The target is an Asp23/Gls24 family envelope stress response protein from Boudabousia liubingyangii. The site spans a strand, a neighbouring helix and their adjoining loops, and the binder is a nanobody. All structures and binding outcomes here are computed predictions, not measurements.

Target sequence: MAARAMNNTVRAATAEAFEVPTAAVSVSMQQDEAPLHVRVTTALPDKALASGTDLVTVLTTKRAALQPRLTHLLGAEVGTLDLTVASIYHPHEKEVTPTQRNRVE

Starting nanobody: EVQLQASGGGLVQAGGSLRLSCAASGRTSSLLLLAWFRQAPGKEREFVTAILWPGDKPSYTDSVKGRFTISRDNAKNTVYLEMNSLKPEDTAVYYCATEVAIPLDGLKTSGNWAYWGQGTQVTVSS

Predicted complex (target, then binder):
């Protein structure tokens, strides 16, 4: 019920919809009253890019499915869902060590 | 900082073709998206196409679908816009822009893009 629980719910649902780890999702929302304004920044998995559809269509479709699901999970209307993609998630393949390997080369 | 250099514009007859280039330099490792915008005299700068920097999934405005193709050469950090079947209404200054994140509702709005190249003029005659 607290803001942390709502935030975690949004993060988990978003990660599931985008098929990315929850660590790849950041959430910001106001806690007052419905309708809620939810902002999400997420990764997009590389396989989401393999379809024949364009990027805007892919993202619009995922937002359209996620927004009503969040309303259901939170028990309050989500009036807006602002979506930002900030990275591409490559699940296993790059065998790239975590970021701390550090780039410093 | 990122620097973008657009080139390849010129004068061409209707029905002809041109290839624009946008070369990126500087801190390019965090770039996610590159787009082309164009601005005809007296008009607002309008979205033409965009491609994800690490991928190849483009998005196009309706008026250029089937005629324009965006592509990428990762080894040169360069994105290309191949323009075919050019029409006089394609006459504009073409700009490339790049961004580190994609706000879905603002992707086609020029004011939401952080890094811009200088424009290259495309003129389609007769």
């Amino acid at each position: 019920m607290a803001a942390r629980a709502m935030n975690n719910t949004v993060r988990a649902a978003t990660a599931e919809a985008f098929e990315v780890p929850t660590a790849a999702v950041s959430v910001s929302m106001q806690q007052d009253e419905a309708p809620l304004h939810v902002r999400v920044t997420t990764a997009l998995p590389d396989k989401a890019l393999a379809s024949g559809t364009d990027l805007v269509t892919v993202l619009t479709t995922k937002r359209a499915a996620l927004q009503p699901r969040l309303t259901h999970l939170l028990g309050a209307e989500v009036g807006t869902l602002d979506l930002t993609v900030a990275s591409i998630y490559h699940p296993h393949e790059k065998e790239v060590t975590p970021t701390q390997r550090n780039r410093v080369e | 900082e990122v620097q973008l250099q657009a080139s390849g514009g010129g004068l061409v007859q209707a029905g002809g073709s041109l290839r624009l280039s946008c070369a990126a330099s500087g801190r390019t490792s965090s770039l996610l998206l590159l787009a082309w915008f164009r601005q005809a005299p007296g008009k607002e700068r309008e979205f033409v196409t965009a491609i994800l920097w690490p991928g190849d999934k483009p998005s196009y405005t309706d008026s250029v679908k089937g005629r324009f193709t965006i592509s990428r050469d990762n080894a040169k950090n360069t994105v290309y816009l191949e323009m075919n079947s050019l029409k006089p209404e394609d006459t504009a200054v073409y700009y490339c822009a790049t961004e580190v994140a994609i706000p879905l509702d603002g992707l086609k709005t020029s004011g939401n893009w952080a890094y811009w190249g200088q424009g290259t003029q495309v003129t389609v005659s007769s």

Numbering is sequential along each chain, not by an antibody scheme. At the start, CDR3 forms backbone hydrogen bonds with the target strand at Leu83 and Val85, CDR1 rests against target Val85 through Ile88, and CDR2 sits by target Leu49 and Leu55.

## Candidate 1

Swapping leucine 32 to phenylalanine and serine 59 to aspartate gives weaker computed binding. Binder Leu32 lies against target Val85 through Ile88, while binder Ser59 grazes target Asp54 and Val56. The candidate has no reliable pose, so crowding and charge repulsion are only possibilities.

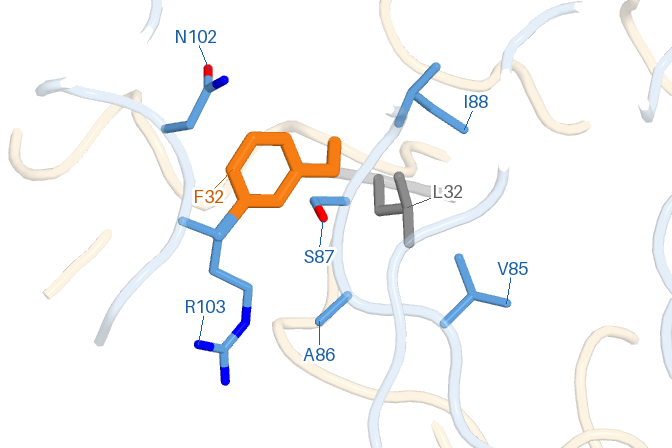
Leucine 32 to phenylalanine, with the old side chain gray, the new one orange and target residues, including Val85 through Ile88, blue. Only one of the repeated predictions is pictured each time, with dashes for its possible hydrogen bonds; the text counts only contacts that most of the models share.

## Candidate 2

With alanine 101 to phenylalanine and isoleucine 102 to valine, predicted affinity trails that of the starting design. The original CDR3 residues touch target Ala86 and Val85, respectively. Their replacements cannot be placed confidently, and neither can be blamed alone.

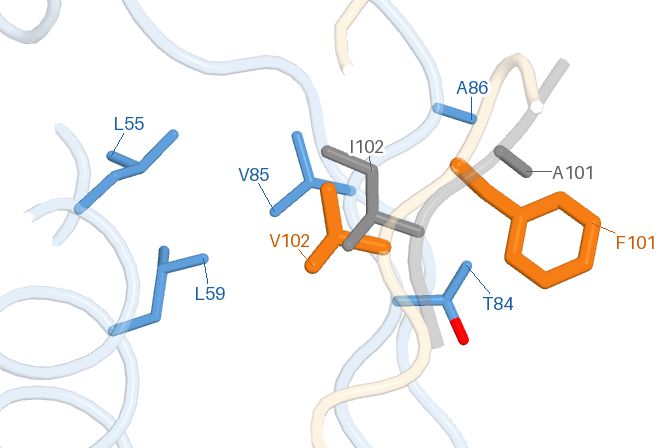
Alanine 101 to phenylalanine and isoleucine 102 to valine, with target Leu55, Leu59 and Thr84 through Ala86.

## Candidate 3

After swapping leucine 32 to isoleucine, modelled binding deteriorates. No dependable pose emerges despite the unchanged side-chain size, suggesting that target Val85 through Ile88 needs leucine's shape as well as its hydrophobicity.

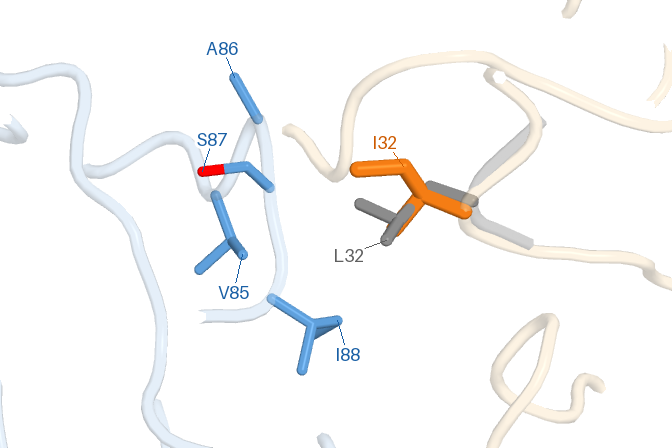
Leucine 32 to isoleucine, with target Val85 through Ile88.

## Candidate 4

For leucine 32 to asparagine with leucine 52 to glutamine, the prediction is that binding weakens. Binder Leu52, in CDR2, contacts target Leu49 and Leu55. Both swaps put polar amides where leucines cover nonpolar surface, a plausible cost, though the new pose is uncertain.

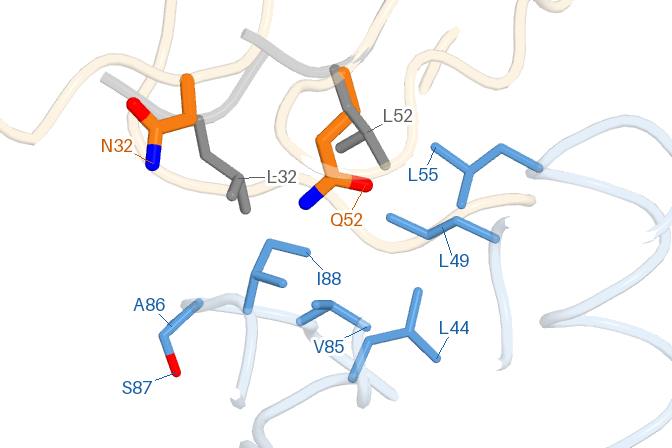
Leucine 32 to asparagine and leucine 52 to glutamine, overlaid on the earlier pose, with target Leu49, Leu55 and Val85 through Ile88.

## Candidate 5

Swapping isoleucine 102 to glycine and leucine 104 to serine hurts predicted binding. Binder Ile102 covers target Val85, and binder Leu104 nestles among target Val56, Leu59, Arg63 and Leu83. No trustworthy pose remains, probably because CDR3 loses so much hydrophobic bulk.

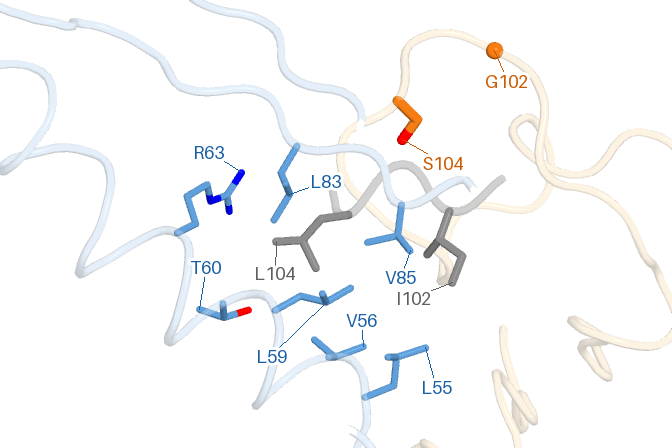
Isoleucine 102 to glycine and leucine 104 to serine, overlaid on the earlier pose, with target Leu59, Leu83 and Val85.

## Candidate 6

Serine 59 to asparagine leaves computed binding about the same. Serine brushes target Asp54 and Val56, asparagine only Val56. The pose shifts: binder Trp53 replaces binder Leu52 and Lys57 against target Leu49, and CDR2 gains hydrogen bonds to the target backbone at Gly52 and Leu55. These changes may cancel out, and the starting design stays.

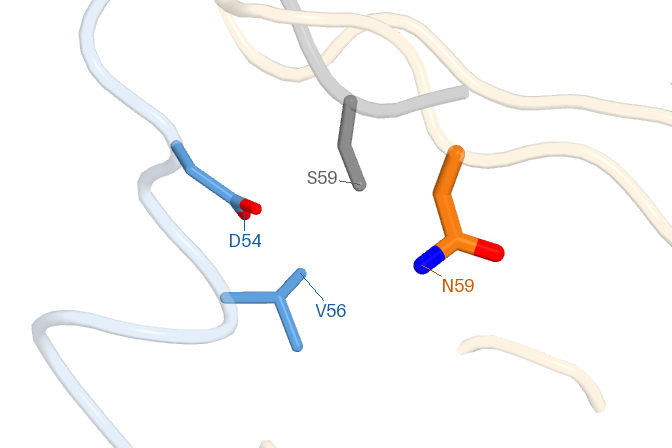
Serine 59 to asparagine, with target Asp54 and Val56.

## Candidate 7

With proline 54 to glutamate, predicted affinity exceeds that of the starting design. The CDR2 proline scarcely reaches target Ile88, whereas glutamate lies against it and hydrogen-bonds to target His90. A longer stem with a polar tip seems to suit this pair. The swap is carried forward.

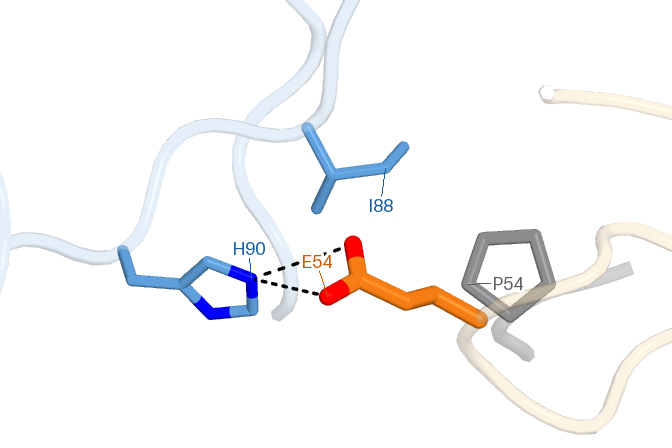
Proline 54 to glutamate, with target Ile88 and His90.

## Candidate 8

After glycine 55 to valine and isoleucine 102 to phenylalanine, modelled binding improves greatly. Binder Val55 reaches target Asp46 and Ile88, where glycine has no lasting contact. Binder Phe102 keeps the packing and backbone bond with target Val85 and trades target Leu55 for Leu59. Binder Ser59 and Tyr60 also gain hydrogen bonds to target Asp54, and binder Lys57 to target Ala50. Extra buried surface from either swap could contribute, and both are kept.

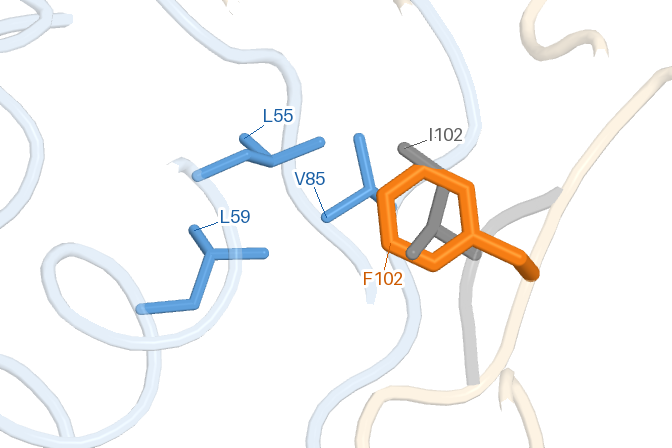
Isoleucine 102 to phenylalanine, with target Leu55, Leu59 and Val85.

## Candidate 9

For leucine 32 to arginine, the prediction is that binding deteriorates sharply. There is no reliable pose, but a long, charged side chain probably fits poorly on the largely nonpolar target patch that leucine covers.

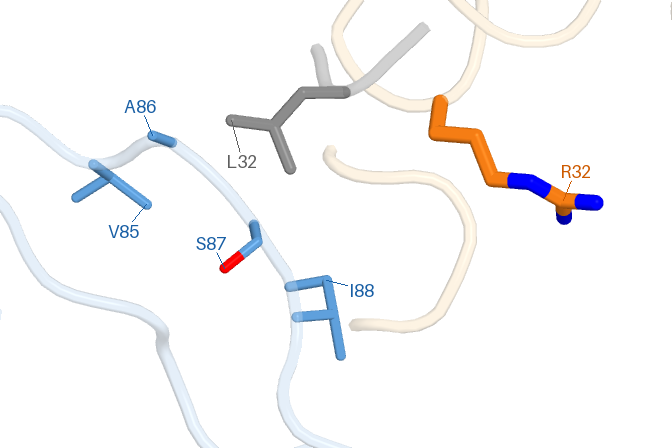
Leucine 32 to arginine, overlaid on the earlier pose, with target Val85 through Ile88.

## Candidate 10

Swapping leucine 33 to phenylalanine badly hurts predicted binding. In CDR1, the ring presses on target Leu55, which leucine only skims. CDR2 contacts rearrange, with some gains, but binder Val55 loses target Ile88 and binder Lys57 loses target Leu55. The added bulk may unsettle that neighbouring loop.

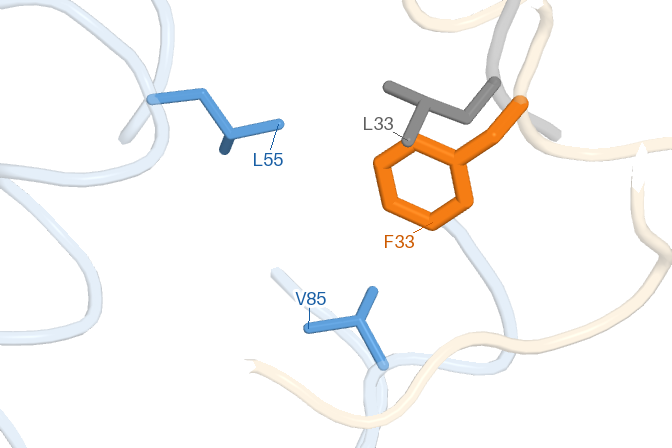
Leucine 33 to phenylalanine, with target Leu55 and Val85.

## Candidate 11

Leucine 104 to alanine gives much weaker computed binding. Alanine retains the backbone bond and packing with target Leu83 but cannot reach Leu59 or Arg63 on the target helix. Binder Val55 also loses target Ile88. Strand pairing apparently needs the support of a side chain that bridges to the helix.

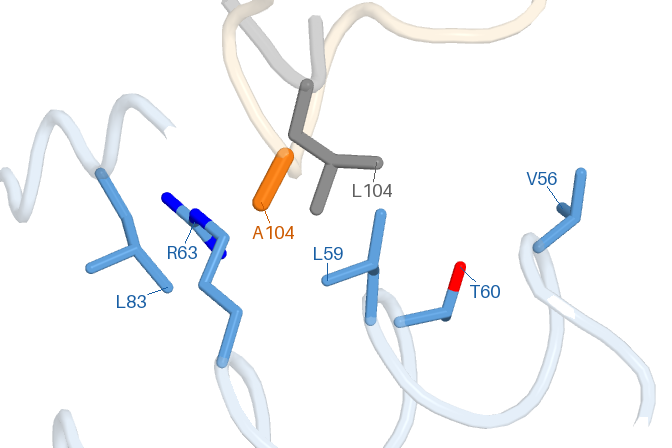
Leucine 104 to alanine, with target Leu59, Arg63 and Leu83.

## Candidate 12

With aspartate 56 to glycine, predicted affinity roughly equals that of the best design so far. Neither residue makes a persistent target contact from this CDR2 position, which may explain the tolerance. Binder Asp56 stays.

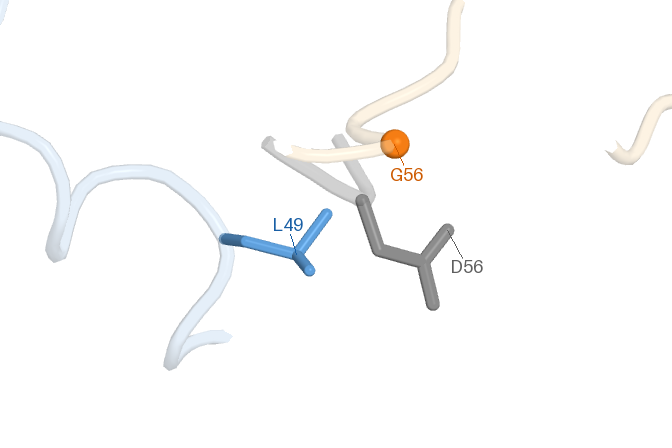
Aspartate 56 to glycine, with target Leu49.

## Candidate 13

After proline 103 to serine and aspartate 105 to proline, modelled binding deteriorates markedly. Serine firms up a glancing contact with target Thr84, but binder Asp105's salt bridge to target Arg63 disappears, along with several CDR2 contacts. The lost charge pair is a likely cause, although moving a proline could also reshape CDR3.

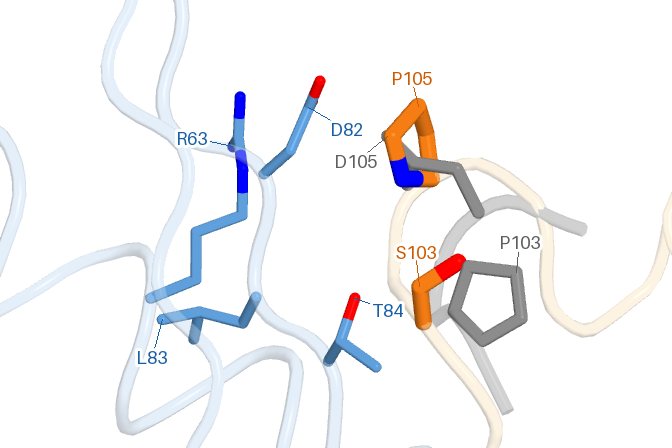
Proline 103 to serine and aspartate 105 to proline, with target Arg63 and Asp82 through Thr84.

## Candidate 14

For proline 58 to serine, the prediction is that binding holds steady. Both residues bond backbone to backbone with target Leu55, so the side chain at this CDR2 position appears secondary. The swap is not kept.

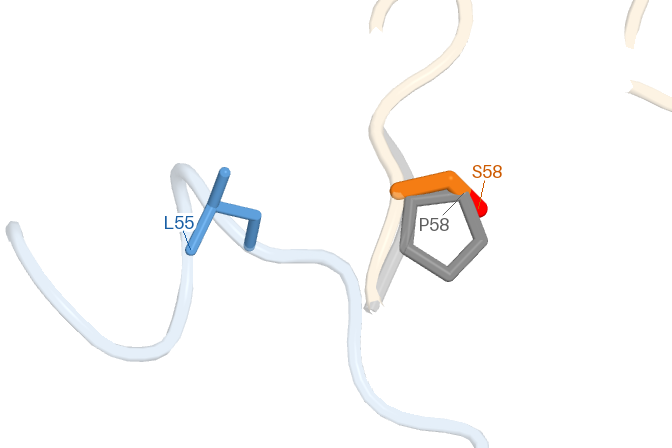
Proline 58 to serine, with target Leu55.

## Candidate 15

Swapping alanine 101 to valine and phenylalanine 102 to leucine severely hurts predicted binding. Valine adds a contact with target Thr84. Leucine keeps the backbone bond to target Val85, but its packing moves from there to target Leu55, and binder Leu107 and Lys108 leave target Val56. Either swap might change how CDR3 seats.

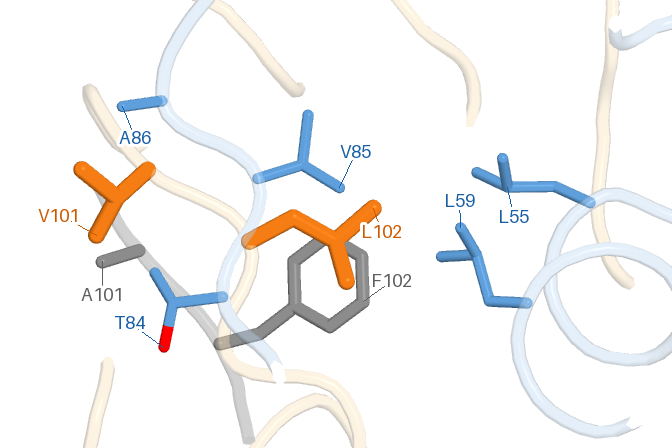
Alanine 101 to valine and phenylalanine 102 to leucine, with target Leu55, Leu59 and Thr84 through Ala86.

## Candidate 16

Leucine 104 to threonine gives far weaker computed binding. Threonine still touches target Leu59 and Leu83 and adds a hydrogen bond to the latter's backbone, but it loses target Arg63, while CDR2 gives up contacts with target Leu55 and Ile88. The extra bond seems a poor substitute for leucine's nonpolar reach.

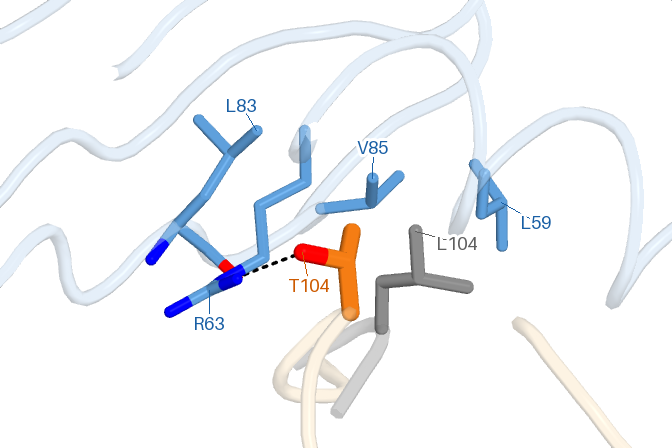
Leucine 104 to threonine, with the earlier binder overlaid on the new pose, beside target Leu59, Arg63, Leu83 and Val85.

## Candidate 17

With lysine 57 to alanine and proline 103 to aspartate, predicted affinity exceeds that of the best design so far. Alanine stays on target Leu49 but gives up lysine's contact with target Leu55 and its bonds to the target backbone at Ala50 and Thr53. In return, binder Asp56 gains a backbone bond with target Leu49, and binder Val55 reaches target Lys47. Aspartate, like proline, only grazes target Leu83 and Thr84. A smaller residue 57 may let CDR2 settle, but neither swap is tested alone. Both are kept.

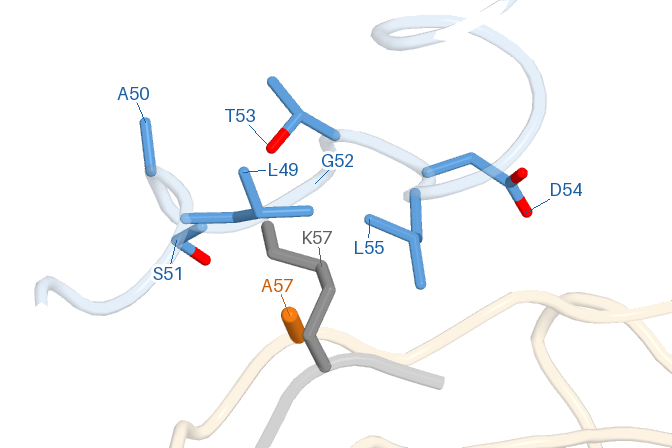
Lysine 57 to alanine, with target Leu49 through Leu55.

## The resulting design

Candidate 17 is the best overall, with far better predicted binding than the start. It carries Glu54, Val55, Ala57, Phe102 and Asp103.

Final nanobody: EVQLQASGGGLVQAGGSLRLSCAASGRTSSLLLLAWFRQAPGKEREFVTAILWEVDAPSYTDSVKGRFTISRDNAKNTVYLEMNSLKPEDTAVYYCATEVAFDLDGLKTSGNWAYWGQGTQVTVSS

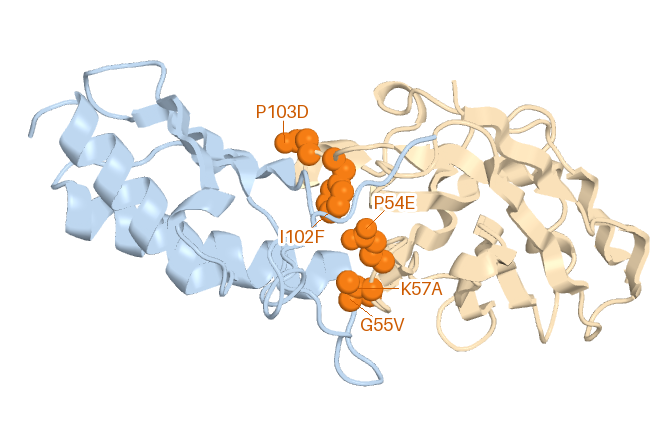
The final complex, with the target pale blue, the binder pale orange and the changed side chains as orange spheres.

## What this target wants

The predictions favor a CDR3 that pairs its backbone with target Leu83 and Val85 and extends large hydrophobic side chains toward the helix. Binder Leu104 has the clearest support, while the evidence for Phe102, a small Ala101 and an acidic Asp105 facing target Arg63 comes from paired swaps. In CDR1, they favor leucine specifically at 32.

In CDR2, they favor glutamate at 54 against target Ile88 and His90, and, less certainly, valine at 55 and alanine at 57. Binder positions 56 and 58 engage through their backbones in the final design, and these and position 59 each tolerate the lone swap tried.

The changes to avoid, by these predictions, are a short or polar residue at binder position 104, beta branching or positive charge at 32, an aromatic ring at 33, and probably loss of the salt bridge at 105.